Engineer: The target is bacterial ferrous iron transport protein A, and the binder is a nanobody.
Target sequence: MPEPSDATLGQLRGKQVVVRLRTADPDRTWDLNAELASNDHTWLQLRNPRAGQRTFAVRRDMVVDIEPGKSAAGAVAG
Starting nanobody: EVQLVESGGGLVQPGGSLRLSCAASGVTSSVLGVGWFRQAPGKGREFVATHVLSADGYRTNYADSVKGRFTISRDNAGNSVYLQMNSLRAEDTAVYYCLFLIIRSGGLSLLKEYWGQGTQVTVSS

Predicted complex (target, then binder):
């Protein structure tokens, strides 16, 4: 699967997303719900308040898919 | 260094039960998810169960082949994860691996997979 395009990431930046990452089982992904805080050519920076206040990085080339997610419960605002 | 140690495997008859445990040490940062994968001889690693941070808390998923028979759980006081396996079948025979998804602390907060060495489960009459 090709990694997500710059255009796709640009449309999703700042929004809640489901990021699907490769696992050891090629037919399964890690489905991470987070805000896409920022990205570059190598990294996505993700944020989930339940994982702490800081962003955490995932490699862009490990992302199988990314799509809009539902808002986190409570105070999530656009 | 994060280290995971699986235990609880063994030989069991069809229809029997086993409880696998996985103890993590060296964890100093957020654990985003835990899970169990398995590998039968001559096959790749297969997803069994995961418990991963979602938008509204943690979400649990099971492979269709184990749904209703296996239960993943995690203790709330430490870094241990369990897999309760009931109604075991011959096709459940495999090496079972636990894993943790952890944000590695340091200069770069990188999400990483950490794996145990595996515990053998053999279901045979």
């Amino acid at each position: 699967m090709p990694e997500p395009s710059d255009a796709t990431l640009g449309q999703l930046r700042g929004k809640q997303v489901v990021v699907r990452l490769r696992t050891a089982d090629p037919d399964r992904t890690w489905d991470l719900n987070a805000e896409l805080a920022s990205n570059d050519h190598t990294w996505l920076q993700l944020r989930n308040p339940r994982a702490g206040q800081r962003t955490f990085a995932v490699r862009r080339d490990m992302v199988v898919d990314i799509e809009p997610g539902k808002s986190a419960a409570g105070a999530v605002a656009g | 260094e994060v280290q995971l140690v699986e235990s609880g495997g063994g030989l069991v008859q069809p229809g029997g039960s086993l409880r696998l445990s996985c103890a993590a040490s060296g964890v100093t940062s957020s654990v985003l998810g835990v899970g169990w994968f398995r590998q039968a001889p001559g096959k790749g690693r297969e997803f069994v169960a995961t418990h991963v941070l979602s938008a509204d808390g943690y979400r649990t998923n099971y492979a269709d082949s184990v749904k209703g028979r296996f239960t993943i759980s995690r203790d709330n006081a430490g870094n241990s994860v369990y897999l309760q396996m009931n109604s075991l079948r011959a096709e459940d025979t495999a090496v079972y691996y636990c894993l943790f998804l952890i944000i590695r602390s340091g200069g770069l907060s990188l999400l990483k997979e950490y794996w145990g060495q595996g515990t053998q489960v053999t279901v045979s009459s």
Where do they meet?

Analyst: On the target's strands around W30 and F56, with neighbouring loops and a short helix at P49 to A51. Numbering is sequential along each chain, not by an antibody scheme. All structures and outcomes here are computed predictions, plausible but untested.

Engineer: The first step mutates the nanobody's CDR2, S to N at position 54 and A to L at 55. The serine touches target N33 and N48, while the alanine only grazes the surface. What happens?

Analyst: The design ranks higher and becomes the baseline. Binder N54 adds a hydrogen bond to the backbone of target N33. L55 rests against target Q16, N33, A34 and N48, with backbone bonds to N33 and R50. Both larger side chains probably use space that stood empty.

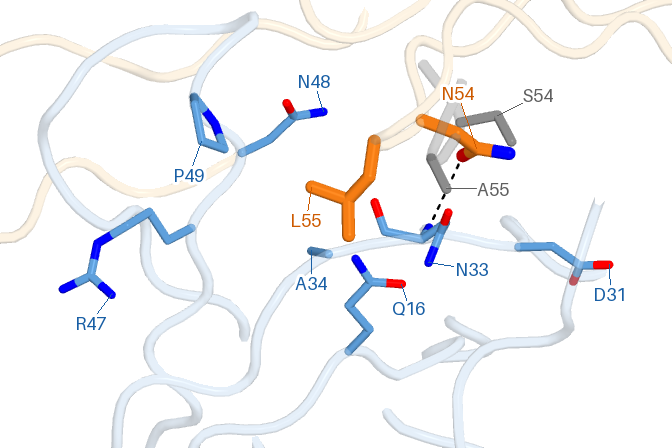
Mutations at 54 and 55 near target N33 and N48, with old side chains gray, new ones orange and target residues blue. Throughout, dashed lines are the polar contacts of just the one model drawn; the description keeps to bonds found in a majority of the models.

Engineer: Next, S to M at position 30 in CDR1 and L to F at 101 in CDR3? The serine hydrogen-bonds to target A51's backbone, and the leucine lies on target W30.

Analyst: That ranks lower. Both positions keep their partners, but methionine lacks serine's hydroxyl, and the lost bond may account for the drop.

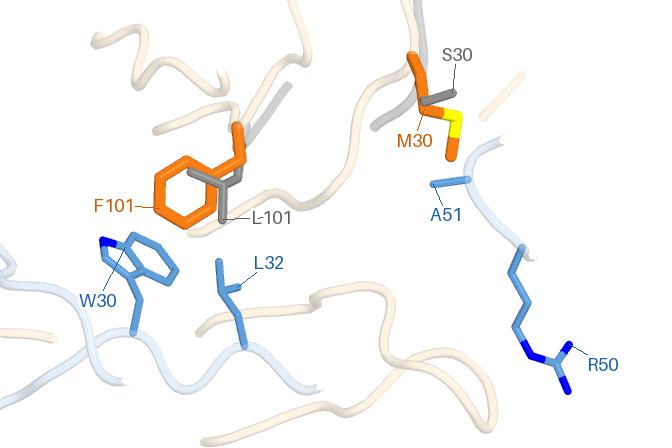
S to M at 30 and L to F at 101, near target A51 and W30.

Engineer: What about L back to A at position 55, with L to V at 111 in CDR3? L111 covers target F56 and V58 and pairs backbones with A57.

Analyst: It is expected to hurt badly, and the model cannot place the nanobody reliably. Shortening both leucines presumably removes hydrophobic packing from separate parts of the site.

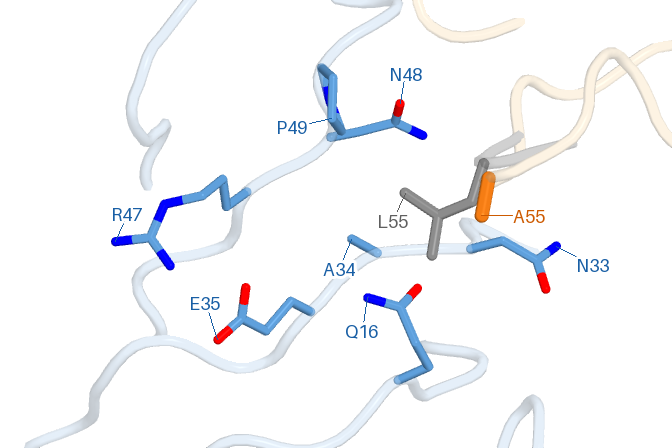
L to A at 55, near target Q16, N33 and A34.

Engineer: Suppose N goes to G at position 54, by target N33 and N48, and L to F at 111, by target F56 and V58?

Analyst: The pair ranks far lower. Glycine scarcely reaches the target, and CDR2 loses hydrogen bonds. The phenylalanine leaves target F56 and reaches L21, W30 and L32, so extra contacts may not make up for a disturbed fit.

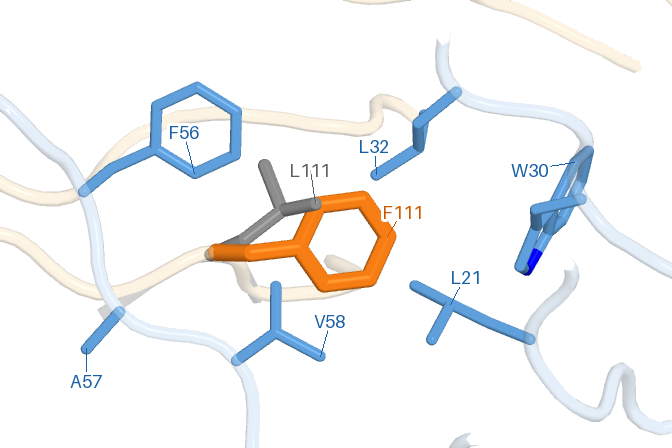
L to F at 111, among target L21, W30, L32 and V58.

Engineer: Now R to W at position 59 in CDR2 and L to V at 99 in CDR3. The arginine has no lasting partner, and the leucine touches target W30.

Analyst: This ranks higher, and both mutations carry forward. V99 keeps its contact, while W59 lies across target V18, D31 and N33. Binder N54 gains a bond to target D31's backbone, though CDR2 gives up others. The broad ring probably supplies the gain, but it isn't tested alone.

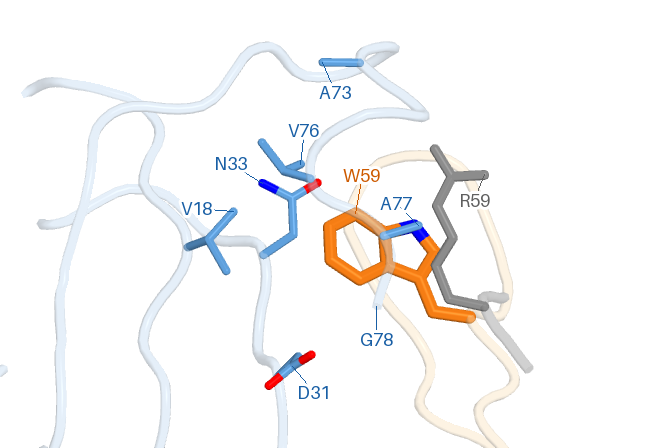
R to W at 59, near target V18, D31 and N33.

Engineer: How about L to M at position 32 in CDR1 and I to L at 103 in CDR3? Both touch target F56, and the leucine also meets the target's own L32.

Analyst: These are expected to hurt considerably. Both still reach F56, and the methionine trades target L32 for A51. So small a shift doesn't explain the size of the loss.

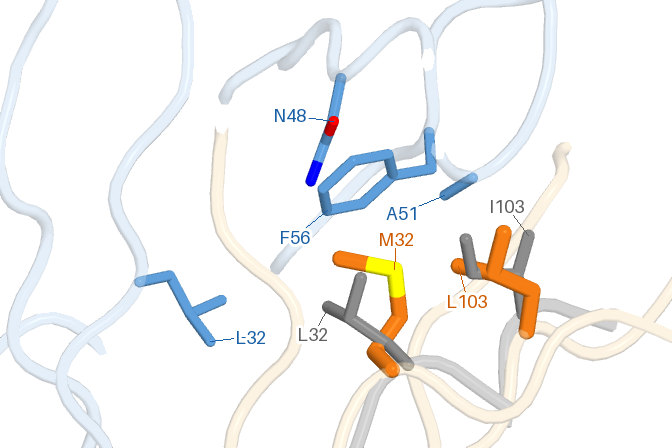
L to M at 32 and I to L at 103, near target F56.

Engineer: In CDR3, take L to A at position 108, S to D at 109 and L to V at 110. Both leucines touch target W43. The serine lies on target F56 and pairs backbones with A57.

Analyst: Together they are expected to help, giving a new baseline. D109 keeps the pairing and forms a salt bridge with target R54. V110 stays on W43, while A108 is almost clear of the target. The matched charges likely outweigh the reduced packing.

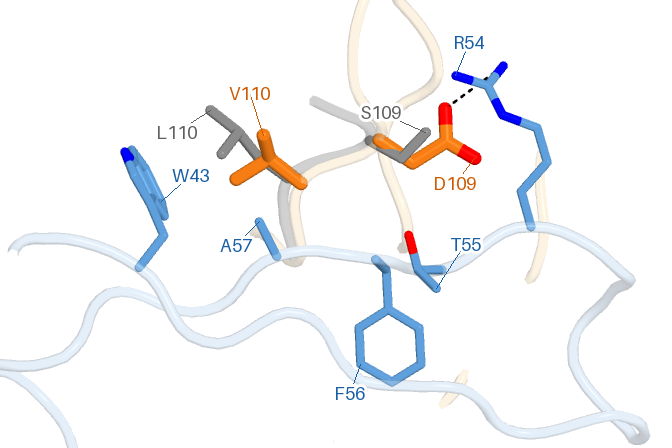
S to D at 109 and L to V at 110, near target R54 and W43.

Engineer: And L to F at position 55, with W back to R at 59? The leucine sits among target Q16, N33, A34 and N48, and the tryptophan covers V18, D31 and N33.

Analyst: The result ranks lower. Arginine again finds no stable partner, and phenylalanine exchanges target A34 and N48 for P49 and S71. Losing the tryptophan's packing is a plausible cause.

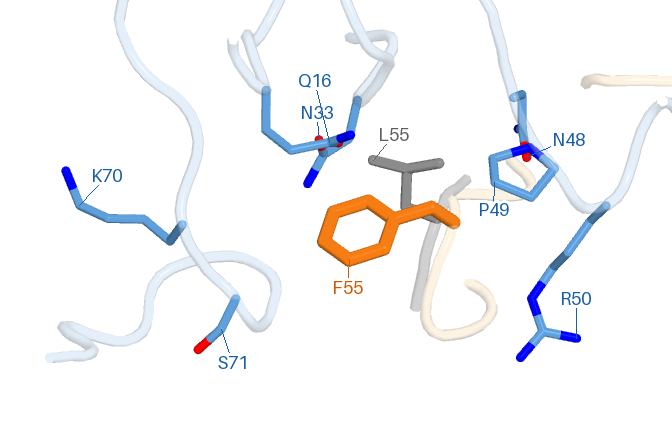
L to F at 55, near target Q16, N33 and P49.

Engineer: Consider N to M at position 54, L to H at 55 and L to I at 101. These currently engage the target's D31 and N33 backbone, its A34 region and W30, respectively.

Analyst: That ranks much lower, with no dependable binding geometry. Methionine cannot replace the amide's hydrogen bonds, and histidine is more polar than leucine, but the blame can't be divided.

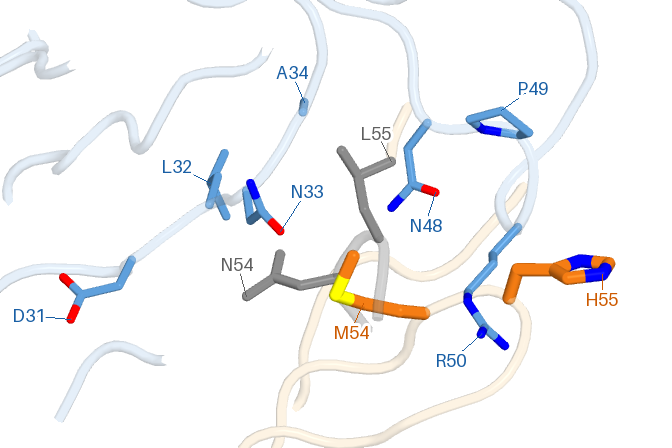
N to M at 54 and L to H at 55, overlaid on the baseline pose near target N33 and N48.

Engineer: What of N to D at position 54, V to S at 99 and L to F at 111? The originals meet target D31 and N33, W30, and F56 and V58, respectively.

Analyst: A large drop in rank follows. Aspartate bonds to target N33 but cannot donate to backbone carbonyls as asparagine can. Serine offers W30 less nonpolar surface. Phenylalanine adds target L21, L32 and M62, yet that doesn't rescue the combination.

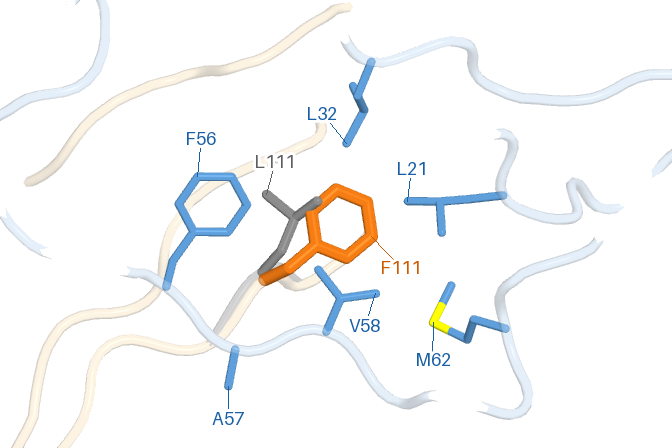
L to F at 111, among target L21, F56, V58 and M62.

Engineer: Then V to M at position 34 in CDR1, N to G at 54 and L to Y at 55? The valine only brushes target W30, and the others flank target N33.

Analyst: They are expected to hurt. Methionine remains marginal, glycine loses the asparagine's bonds, and tyrosine touches target N33 and K70, leaving Q16, A34 and N48. CDR2 seems less well seated.

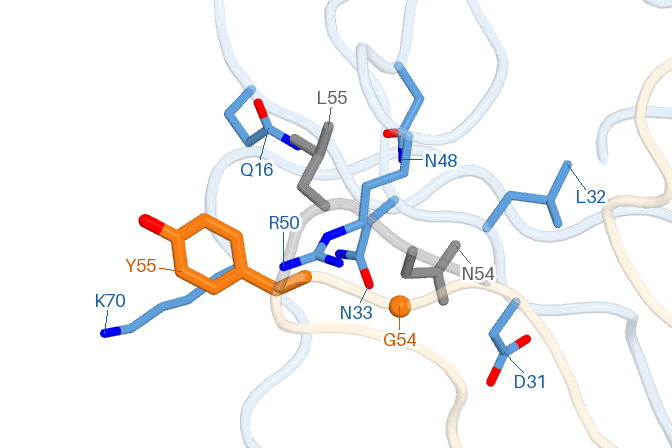
N to G at 54 and L to Y at 55, near target N33 and K70.

Engineer: T to I at position 50 in CDR2 and L to Y at 101 both change residues lying on target W30. How do they fare?

Analyst: They rank far below the baseline. Both still touch W30, but binder L53 and N54 lose bonds to target N48 and D31. Added bulk may push CDR2 out of place.

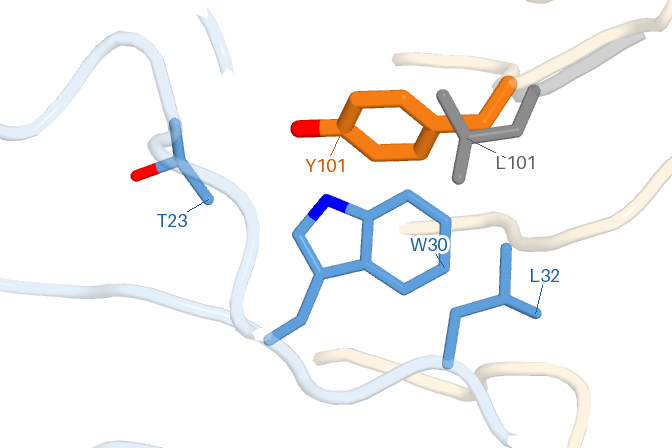
L to Y at 101, near target T23, W30 and L32.

Engineer: Staying in CDR2, what about V to Y at position 52 and D to H at 56? The valine rests on target W30, and the aspartate skims N33 and R50.

Analyst: This variant ranks lower. Histidine stays peripheral. Tyrosine adds target L32 and a bond to D31's backbone, but binder S30 and L53 lose their hydrogen bonds. Making room for the ring may unsettle its neighbours.

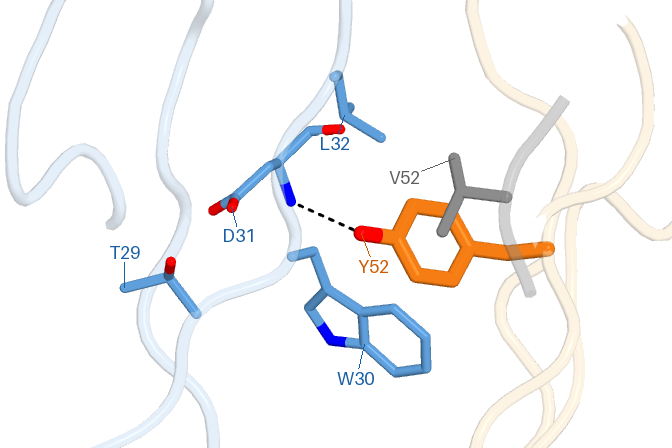
V to Y at 52, near target W30, D31 and L32.

Engineer: Next come G to K at position 35 in CDR1, T to M at 50 and L to I at 101. The glycine is just within reach of target W30, which the others press against.

Analyst: The ranking falls steeply, and no trustworthy complex emerges. A long, charged lysine probably suits this close, nonpolar spot poorly, though the other mutations may contribute.

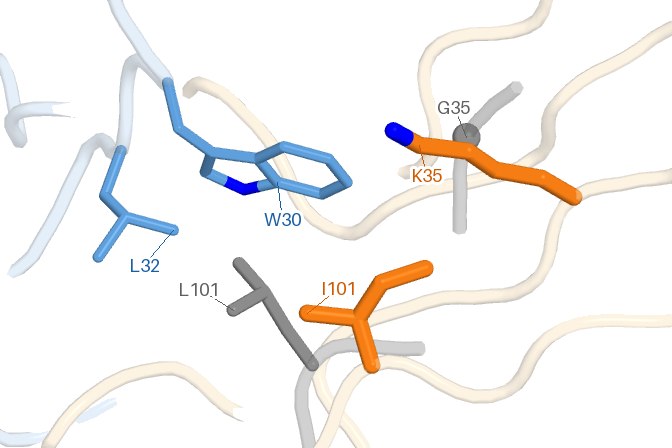
G to K at 35 and L to I at 101, near target W30 and L32.

Engineer: What if N becomes L at position 54 and D becomes K at 109? The asparagine bonds to the target's backbone, and the aspartate pairs with target R54.

Analyst: Expect that to hurt greatly, with the nanobody's placement left uncertain. Leucine has no polar group to offer, and lysine would likely repel the arginine.

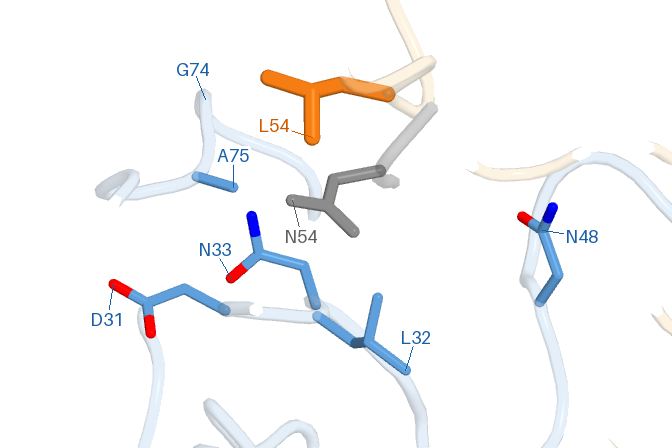
N to L at 54, near target D31, L32 and N33.

Engineer: How about W to Y at position 59, L to A at 101 and D to N at 109? Their target partners include V18, W30 and R54, respectively.

Analyst: It ranks much lower. Tyrosine makes no persistent contact, and alanine still touches W30 with less surface. Asparagine bonds to target T55's backbone but loses the salt bridge. Similar shapes apparently don't replace the larger ring and the charge.

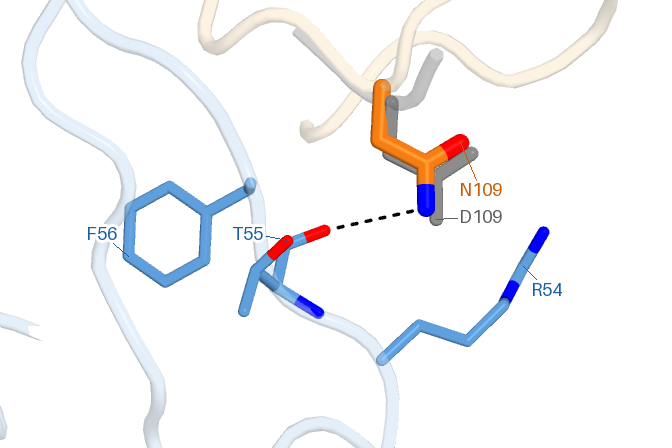
D to N at 109, near target R54, T55 and F56.

Engineer: And V to G at position 52, with G to D at 107 in CDR3? The valine touches target W30, and the glycine's backbone bonds to target R54.

Analyst: These are expected to hurt substantially. Neither new residue holds on to the target. Position 52 loses its packing surface, and the loop may need glycine's flexibility at 107, so an acid near R54 isn't automatically useful.

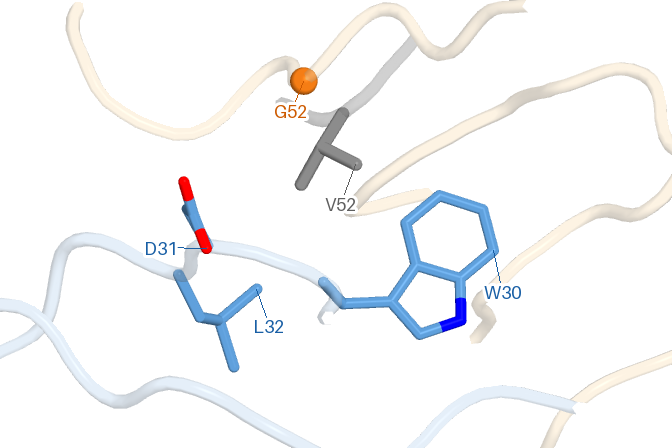
V to G at 52, near target W30, D31 and L32.

Engineer: What happens with L to A at position 101, on target W30, and L to N at 111, on target F56 and V58?

Analyst: The design ranks far lower and has no convincing docked arrangement. Shrinking one leucine and making the other polar probably strips the hydrophobic centre of the interface.

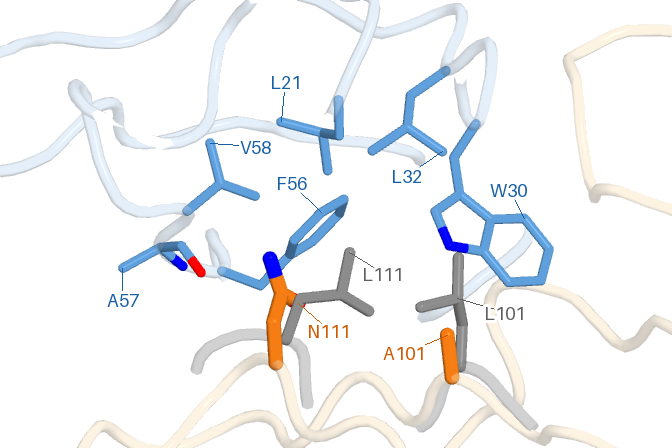
L to A at 101 and L to N at 111, overlaid on the baseline pose near target W30 and F56.

Engineer: Take L to P at position 53 and N to S at 54. The leucine touches target R50 and bonds through its backbone to N48, while the asparagine holds D31 and N33.

Analyst: This also ranks far lower. Proline keeps R50 but has no backbone NH, and the N48 bond disappears. Serine makes a backbone bond to R50 and loses D31 and N33, perhaps being too short.

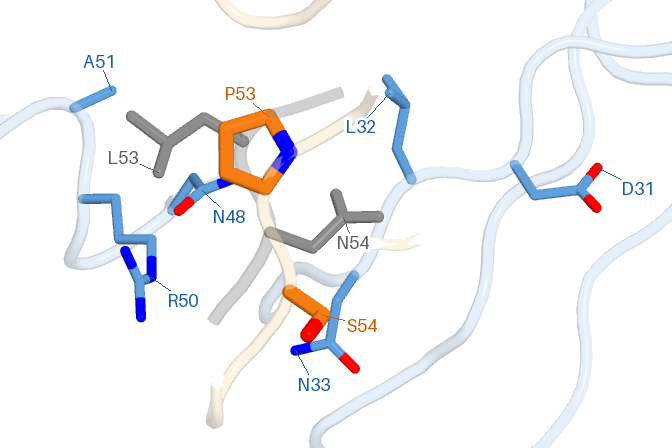
L to P at 53 and N to S at 54, near target N33, N48 and R50.

Engineer: Which design comes out best, then?

Analyst: The baseline carrying N54, L55, W59, V99, A108, D109 and V110. It ranks far above the start, with a confidently predicted interface.
Final nanobody: EVQLVESGGGLVQPGGSLRLSCAASGVTSSVLGVGWFRQAPGKGREFVATHVLNLDGYWTNYADSVKGRFTISRDNAGNSVYLQMNSLRAEDTAVYYCVFLIIRSGGADVLKEYWGQGTQVTVSS

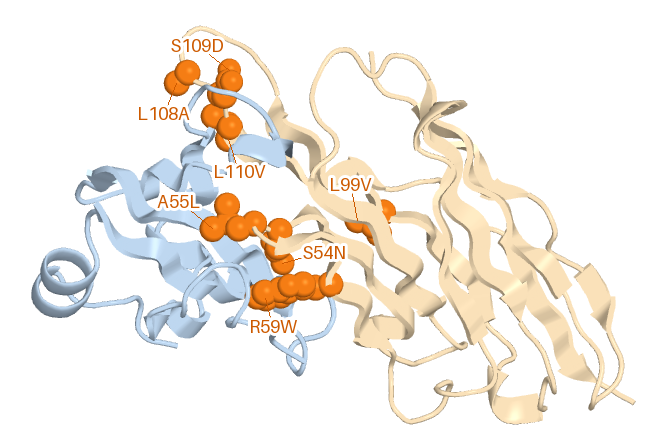
The final complex, with the target pale blue, the binder pale orange and side chains that differ from the start as orange spheres.

Engineer: So what does this target want from a binder?

Analyst: The predictions favor modest, mostly nonpolar side chains around target W30, supplied by binder T50, V52, V99 and L101. Binder L32, I103 and L111 cover target F56, while D109 and L111 pair backbones with target A57.

Around that centre, they favor asparagine at 54 for the target's exposed backbone, leucine at 55 and tryptophan at 59 for packing beside target N33, and aspartate at 109 facing target R54. Serine at 30 and glycine at 107 preserve further hydrogen bonds.

They disfavor crowding target W30, shrinking the central leucines or making them polar, and removing the amide at 54 or the charge at 109. Since the mutations come in groups, these preferences for individual positions remain inferences.